Edits to an antibody Fv modelled against a Solirubrobacterales autotransporter

The target was an autotransporter from Solirubrobacterales, possibly a single domain of it. The site comprised several strand segments and neighboring loops, with a mix of hydrophobic and charged side chains.

Target sequence: MATSSATATGRDRPVKEHVDLVLVKKSGMTKFEHKGRATGTVAGTVRSRITLTHSVVLKGTVTITTAAGAVRMTVDGRARSLGLRTKFTGKATIAGGTGRYAKATGVGRFTGVVNRDTWHATIDATGTYRY

Starting Fv: VH: EVQLQQSGPELVQPGASVKISCKTSGYTFTDYSVHWVKQSHGKSLEWIGGIIVRTGITSYKQSFKDKATLTVDKSSSTAYMELNSLTSEDSAVYYCATRLLRYWGQGTLVTVSA VL: DILLTQSPAILSVSPGERVSFSCRASQSILKLLHWFQQRINGSPRLLIEYATTLASGIPSRFSGSGSGTDFTLTINSVESEDIADYYCQQTYSDPYTFGSGTKLEIK

The two are predicted to dock like this:
């Protein structure tokens, strides 16, 4: 059962993020783990676990860790171009958190660019969240 | 002006090892991977593996996992491939390539004497 | 592993003729298919990347088409310097694989 937004403790706030990701583990062309850094509204360190299906469908989890707590998101996206620099777009949904973000909810959209030689990535995201 | 300069030809005995170098210039070495490709006489090209220079993460075709070892030296912008336990089936030209497979070295002939 | 089947093994044409090379993948690889030229005693040279994009410095007589499983490299008007072996190669999945090649001969 999804928890209604009535459990949020704050007000809807805009979010803008830029994330730089470095590959730390790769299993074939299907599973990827990254570490990195987020700057913008929620700034901190980032970890991700991504499953890529048929080089096109992206699903996974992303966690941003700050001094005030962590935000865990699910991501669901799709490749929009295929090249050495491959563009993905999709959505991110807050799935949980700790500390300040323990009751966080929210949704956003992202655009990412992946280097298909090194699998490092950059991501820009916007959305709203409540915590 | 991207250049990949490989070490010269090798004539080696069965059971020995060889280490091929691939010195790069004309681009930022740590921005890309280096890939290695085998071409036996009269046969097509076969991808051996690649190494992400920034992190050292390697990927190998399964048949080469026990044959090849990929390394880099960031200070000299040089990638290496070591082939161990050589047999006549390892006689081939070996290429390095970067920016996926966009730029190629000149190749290194390895001949394993019968 | 993804098999790339090139046909025919040998193409023999006169200068100025249009020639096409076929590459078929054993499963869809989207457009993650690349074409290389290899002249005798030379290194592979990238011609076409991502099925259709002409690589820098490659003459406009070369073009590529296709997606999914069927791909074509075309030389609009063959020149004597085009004598070479031609390979397709995929980057859709590990391991990367090459086709067996097509040799171009000029009569």

All structures and binding effects described here were computed, and none was measured experimentally. Numbering is sequential along each chain. Antibody residues are marked VH or VL, and unmarked residues belong to the target.

The first mutant, VL L32S, replaced a CDR-L1 leucine that packed against Arg116. The edit was predicted to be unfavorable for binding. The serine made no steady contact, and hydrogen bonds from the VL Thr91 backbone to Arg116 and from VL Tyr92 to His54 disappeared, although VH picked up some packing elsewhere. Serine was probably too short and polar to support the aliphatic stem of Arg116. The starting design was kept.

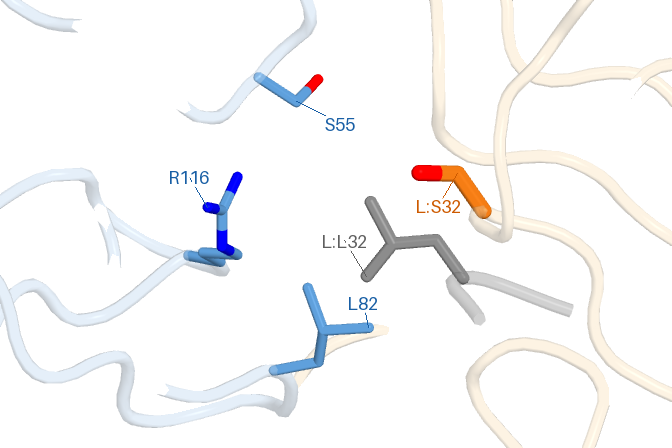
VL L32S is shown with target Ser55, Leu82 and Arg116, with the old side chain in gray, the new one in orange and target residues in blue. Here and below, any dashes link polar atoms that lie close in one sampled model; the discussion ignores those that don't recur across predictions.

VL D94E lengthened a CDR-L3 aspartate that formed a salt bridge with Lys26 and packed on Met29. This mutant was predicted to gain affinity for the target. Glutamate kept both interactions, while VH Ser59 gained a hydrogen bond to Lys26 and VH Leu100 gained packing on Arg116. The extra methylene may have let the charges pair in a geometry that better suited the neighboring loops. This became the best design so far.

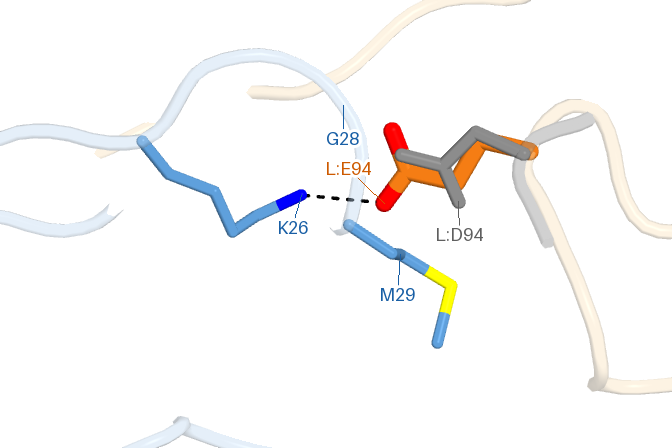
VL D94E is shown with target Lys26, Gly28 and Met29.

VH S59F put an aromatic ring in place of the CDR-H2 serine that hydrogen-bonded to Lys26. The edit was computed to be roughly binding-neutral. Phenylalanine only grazed Lys26 and Asp117, and VL Glu94 added packing on Gly28. The serine's hydrogen bond therefore seemed dispensable, perhaps because VL Glu94 already paired with the lysine. The edit was not retained.

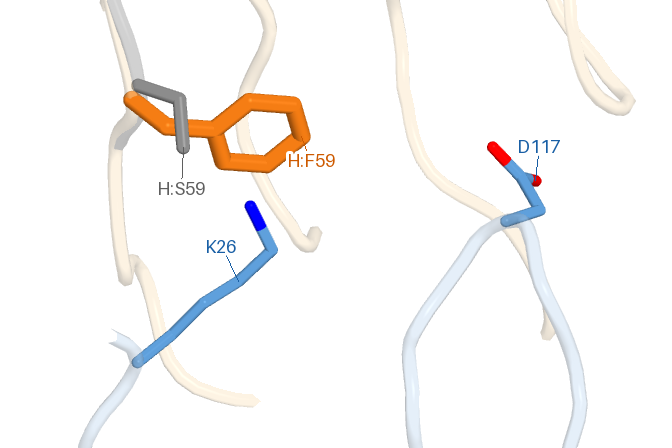
VH S59F is shown with target Lys26 and Asp117.

VL Y96R exchanged a CDR-L3 tyrosine that rested on Met29. Against the best design so far, the mutant lost on predicted affinity. Arginine hardly reached Met29, hydrogen bonds from VH Ser33 to the Asp117 backbone and from VH His35 to Asp117 were lost, and VH Leu100 left Arg116. In this background, the flexible, charged side chain apparently unsettled the contacts around Asp117. The tyrosine stayed.

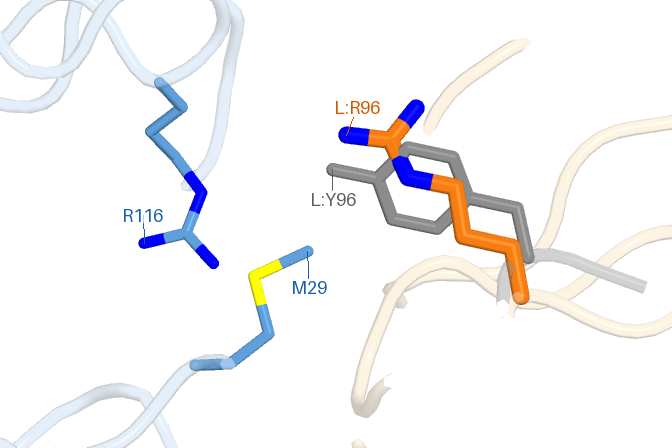
VL Y96R is shown with target Met29 and Arg116.

The next mutant combined VH Y32T/S33A/I57V with VL Y92F. VH Tyr32 lay at the fringe of the interface, VH Ser33 hydrogen-bonded to Asp117, VH Ile57 packed on Leu23 and Val24, and VL Tyr92 packed on His54 and Ser55 and hydrogen-bonded to His54. Together, the edits strengthened the modelled interaction. VH Thr32 remained peripheral, VH Ala33 packed on Asp117 and kept the backbone hydrogen bond to it, and VH Val57 preserved its packing. VL Phe92 lay on His54 and bonded through its backbone to Ser55. Elsewhere, VH Arg54 reached Val22, VH Thr55 bonded to the Leu23 backbone, and VL Glu94 packed on Gly28. Slightly smaller side chains may have allowed closer seating, although no single edit could be credited. All four were carried forward.

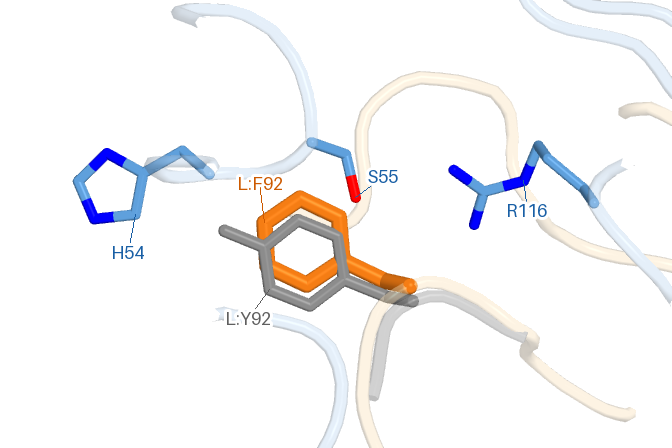
VL Y92F is shown with target His54, Ser55 and Arg116.

VH D31L/T32S/S59G/L100R altered two marginal CDR-H1 residues near Thr118, the serine bonded to Lys26, and the CDR-H3 leucine that packed on Arg116 and Asp117 and made a backbone hydrogen bond to the latter. Owing to these edits, the complex was predicted to weaken. The CDR-H1 positions stayed marginal, and VH Gly59 had no stable contact. VH Arg100 packed on Leu84 and Asp117 but gave up Arg116 and the backbone bond. A positive charge near Arg116 was a plausible, though unisolated, cause. The set was discarded.

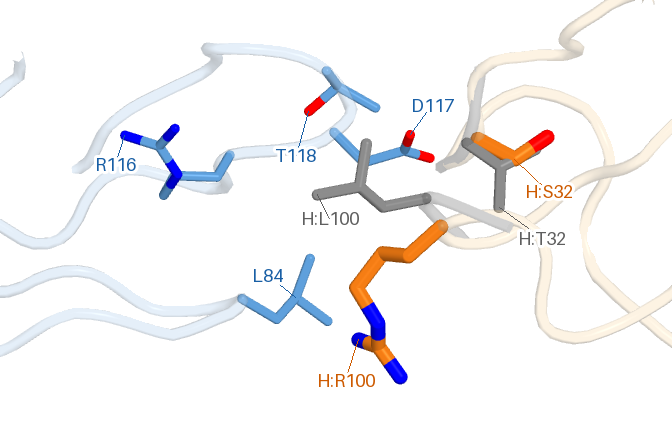
VH L100R and VH T32S are shown with target Leu84, Arg116, Asp117 and Thr118.

VH A33F enlarged the alanine that sat against Asp117 and bonded to it through the backbone. The edit was computed to be strongly unfavorable for binding. The phenylalanine contacted Asp117 and Trp119 and made a backbone-to-backbone hydrogen bond with Asp117, but VH Leu100 lost its own bond to that residue and VL Leu32 lost Arg116. The ring probably displaced this target loop from its seat between the chains, at a cost exceeding the added packing. Alanine was kept.

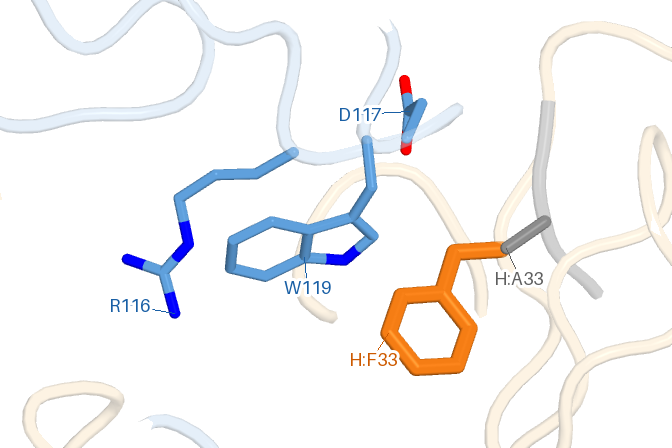
VH A33F is shown with target Arg116, Asp117 and Trp119.

VH L100F was then joined with VL L30F/L32I/Y50R. VH Leu100 contacted Arg116 and Asp117, both VL leucines touched Leu82, and VL Leu32 also touched Arg116. VL Tyr50, in CDR-L2, packed on Leu82 and Gly83 and bonded to the Leu84 backbone. The mutant was expected to lose affinity. VH Phe100 added Leu84 to its contacts and VL Phe30 kept Leu82, but VL Ile32 lost Arg116 and VL Arg50 only brushed Gly83 and Leu84. VL Phe92 also traded its His54 and Ser55 contacts for a backbone bond to Arg116. The poorer coverage of the Leu82 loop may have contributed, and the set was not adopted.

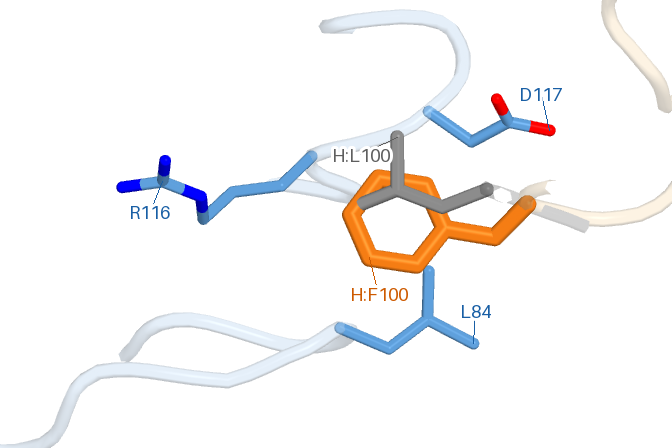
VH L100F is shown with target Leu84, Arg116 and Asp117.

Another mutant paired VH T55F/L100A with VL L32I/Y96R. Beforehand, VH Thr55 bonded to the Leu23 backbone, VH Leu100 contacted Arg116 and Asp117, VL Leu32 packed on Leu82 and Arg116, and VL Tyr96 packed on Met29. The combination was a predicted gain for binding. VH Phe55 spread across Val22, Val24 and Lys35, a strand surface whose valines and lysine stem suit an aromatic ring. VH Ala100 packed on Leu84 and Asp117 and kept its backbone bond, VL Ile32 held Arg116, and VL Arg96 packed on Met29. VH Ile52 gained Lys26, and VL Tyr50 gained packing and a hydrogen bond with Arg116. Hydrogen bonds from VH Ala33 to Asp117, VL Tyr50 to Leu84 and VL Phe92 to Ser55 were lost.

The new hydrophobic patch was an attractive but untested explanation. VL Y96R, unfavorable on its own earlier, was either accommodated by the accompanying edits or outweighed by them. All four entered the best design so far.

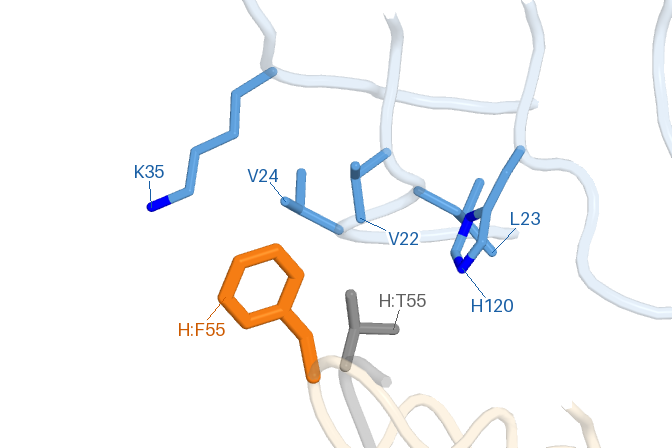
VH T55F is shown with target Val22, Leu23, Val24, Lys35 and His120.

VH T32Y restored the original tyrosine in place of a threonine that scarcely touched Thr118. Against the best design so far, the mutant about tied on predicted affinity. Tyrosine was equally peripheral, which likely explained the tolerance. VL Arg96 gained a salt bridge to Asp117, while VH Ala33 lost its packing there and VL Tyr50 lost its hydrogen bond to Arg116. Threonine was retained.

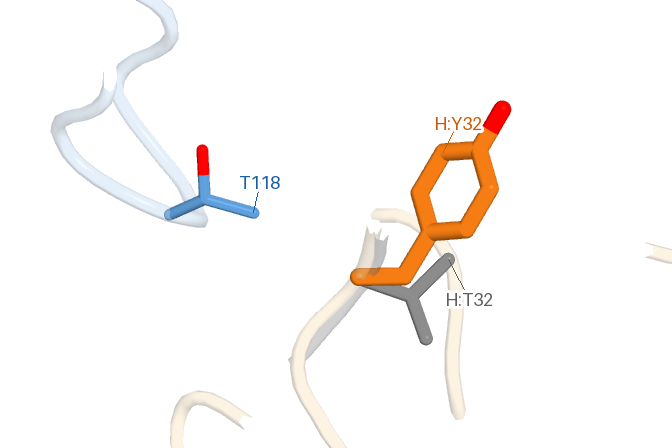
VH T32Y is shown with target Thr118.

VL Y50R, now made alone, replaced the tyrosine that covered Leu82, Gly83, Leu84 and Arg116 and hydrogen-bonded to Arg116. The edit greatly weakened the modelled interaction. Arginine retained only Leu82 and Gly83, and a salt bridge from VL Arg96 to Asp117 did not compensate. A flat ring probably fitted this leucine- and glycine-lined surface far better than a flexible cation, which may also have been repelled by Arg116. The tyrosine was kept.

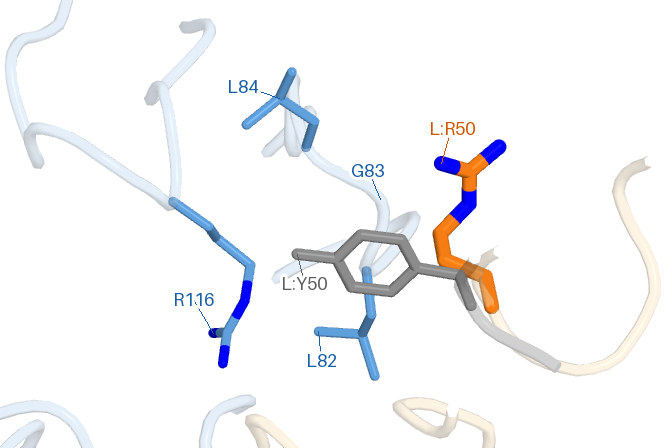
VL Y50R is shown with target Leu82, Gly83, Leu84 and Arg116.

VH R54H/S59G with VL Y50D/E94G changed VH Arg54 on Val22, VH Ser59 on Lys26, VL Tyr50 on the Leu82 loop and Arg116, and VL Glu94 on Lys26, Gly28 and Met29. With these edits, the complex was predicted to weaken severely. No reliable binding pose emerged, so new contacts could not be assigned. Removing the tyrosine ring along with both polar partners of Lys26 may have left too little anchorage. The set was dropped.

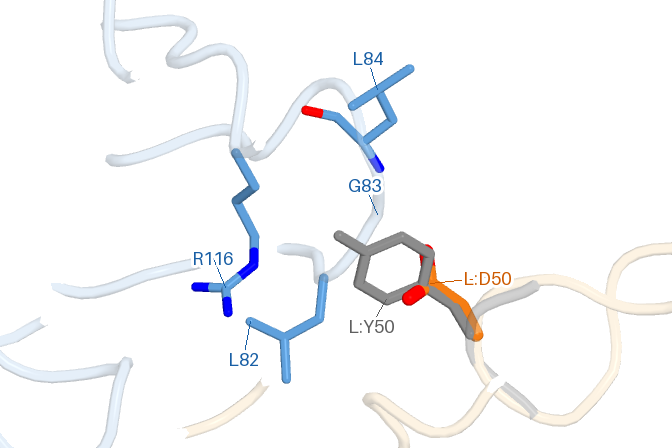
VL Y50D is shown with target Leu82, Gly83, Leu84 and Arg116, with the mutant laid onto the earlier design's pose.

VL I32L returned the isoleucine on Arg116 to the original leucine. The edit was computed to be about neutral for binding. Leucine packed on Arg116 too, suggesting that either branched aliphatic residue would serve. The hydrogen bond from VL Tyr50 to Arg116 again vanished without evident cost, implying that the ring's packing mattered more. Isoleucine remained.

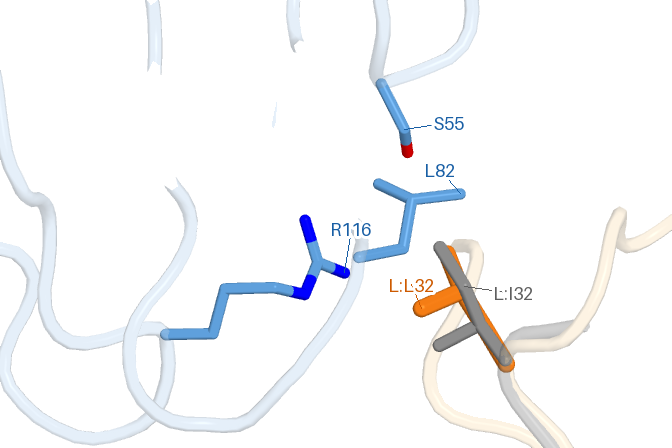
VL I32L is shown with target Ser55, Leu82 and Arg116.

VH F55Y/S59N with VL L30I/Y50S altered VH Phe55 on Val22, Val24 and Lys35, VH Ser59 on Lys26, VL Leu30 on Leu82, and VL Tyr50 on the Leu82 loop and Arg116. This mutant was predicted to lose much affinity. VH Tyr55 and VL Ile30 preserved their predecessors' contacts, whereas VH Asn59 barely met Lys26 and VL Ser50 offered only a hydrogen bond to the Leu84 backbone. Packing on Lys26, Gly28 and His54 was lost elsewhere, despite new contacts with Leu84, Arg116 and Asp117. Loss of the VL Tyr50 ring was the likeliest cause, in keeping with its other replacements. None of the edits was kept.

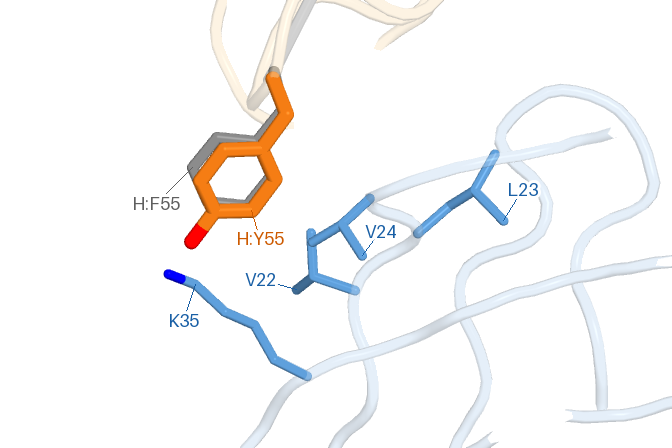
VH F55Y is shown with target Val22, Leu23, Val24 and Lys35.

VH A33R/H35R/R54W with VL I32E replaced VH Ala33 against Asp117, VH His35 hydrogen-bonded to Asp117, VH Arg54 on Val22, and VL Ile32 on Arg116. The combination was a large predicted loss for binding. The mutant had no dependable pose, leaving contacts unavailable to explain the result. Although the new charges nominally complemented Asp117 and Arg116, the arginines may have been too bulky for the space around Asp117, as phenylalanine had seemed to be at VH 33. The edits were not retained.

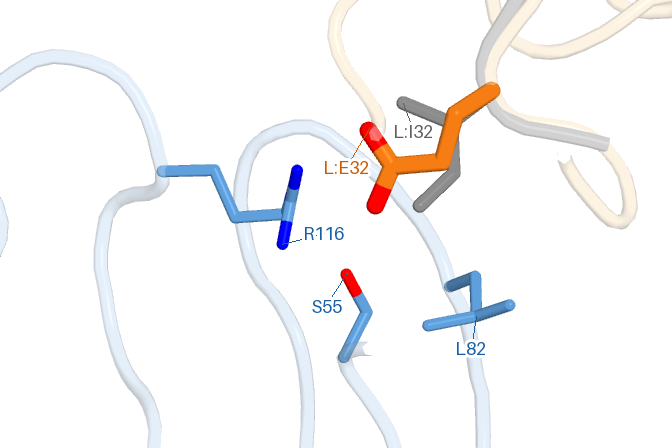
VL I32E is shown with target Ser55, Leu82 and Arg116, with the mutant laid onto the earlier design's pose.

The best design overall carried VH Y32T/S33A/T55F/I57V/L100A and VL L32I/Y92F/D94E/Y96R. Its interface was modelled with confidence, and it was predicted to bind far better than the starting Fv.

Final Fv: VH: EVQLQQSGPELVQPGASVKISCKTSGYTFTDTAVHWVKQSHGKSLEWIGGIIVRFGVTSYKQSFKDKATLTVDKSSSTAYMELNSLTSEDSAVYYCATRALRYWGQGTLVTVSA VL: DILLTQSPAILSVSPGERVSFSCRASQSILKILHWFQQRINGSPRLLIEYATTLASGIPSRFSGSGSGTDFTLTINSVESEDIADYYCQQTFSEPRTFGSGTKLEIK

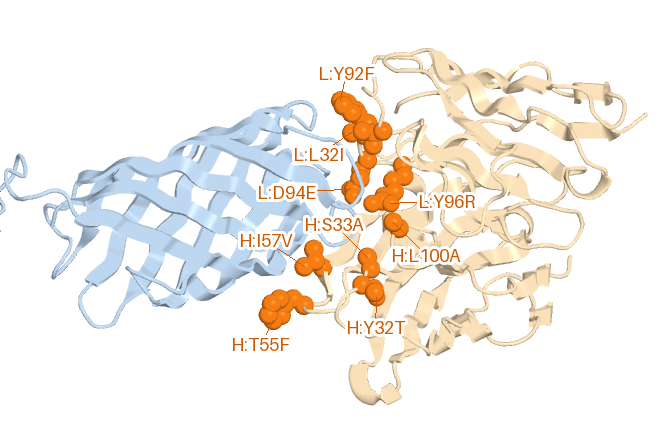
The whole final complex is shown with the target in pale blue, the binder in pale orange and side chains that differ from the start as orange spheres.

Overall, the predictions favored a close fit around Arg116 and Asp117: a small residue at VH 33, hydrogen bonds from VH His35 and the backbones of VH 100 and VL Thr91, and leucine or isoleucine at VL 32. They also favored tyrosine at VL 50 across Leu82, Gly83 and Leu84, and glutamate over aspartate at VL 94 opposite Lys26. Support for VH Phe55 and VH Val57 on the Val22 to Val24 strand, for VH Ala100, and for VL Phe92 against His54 came only from combined edits. VH 32 and VH 59 tolerated the single edits tried. The predictions argued against bulk at VH 33, serine at VL 32 and loss of the ring at VL 50, and they supported arginine at VL 96 only alongside other changes.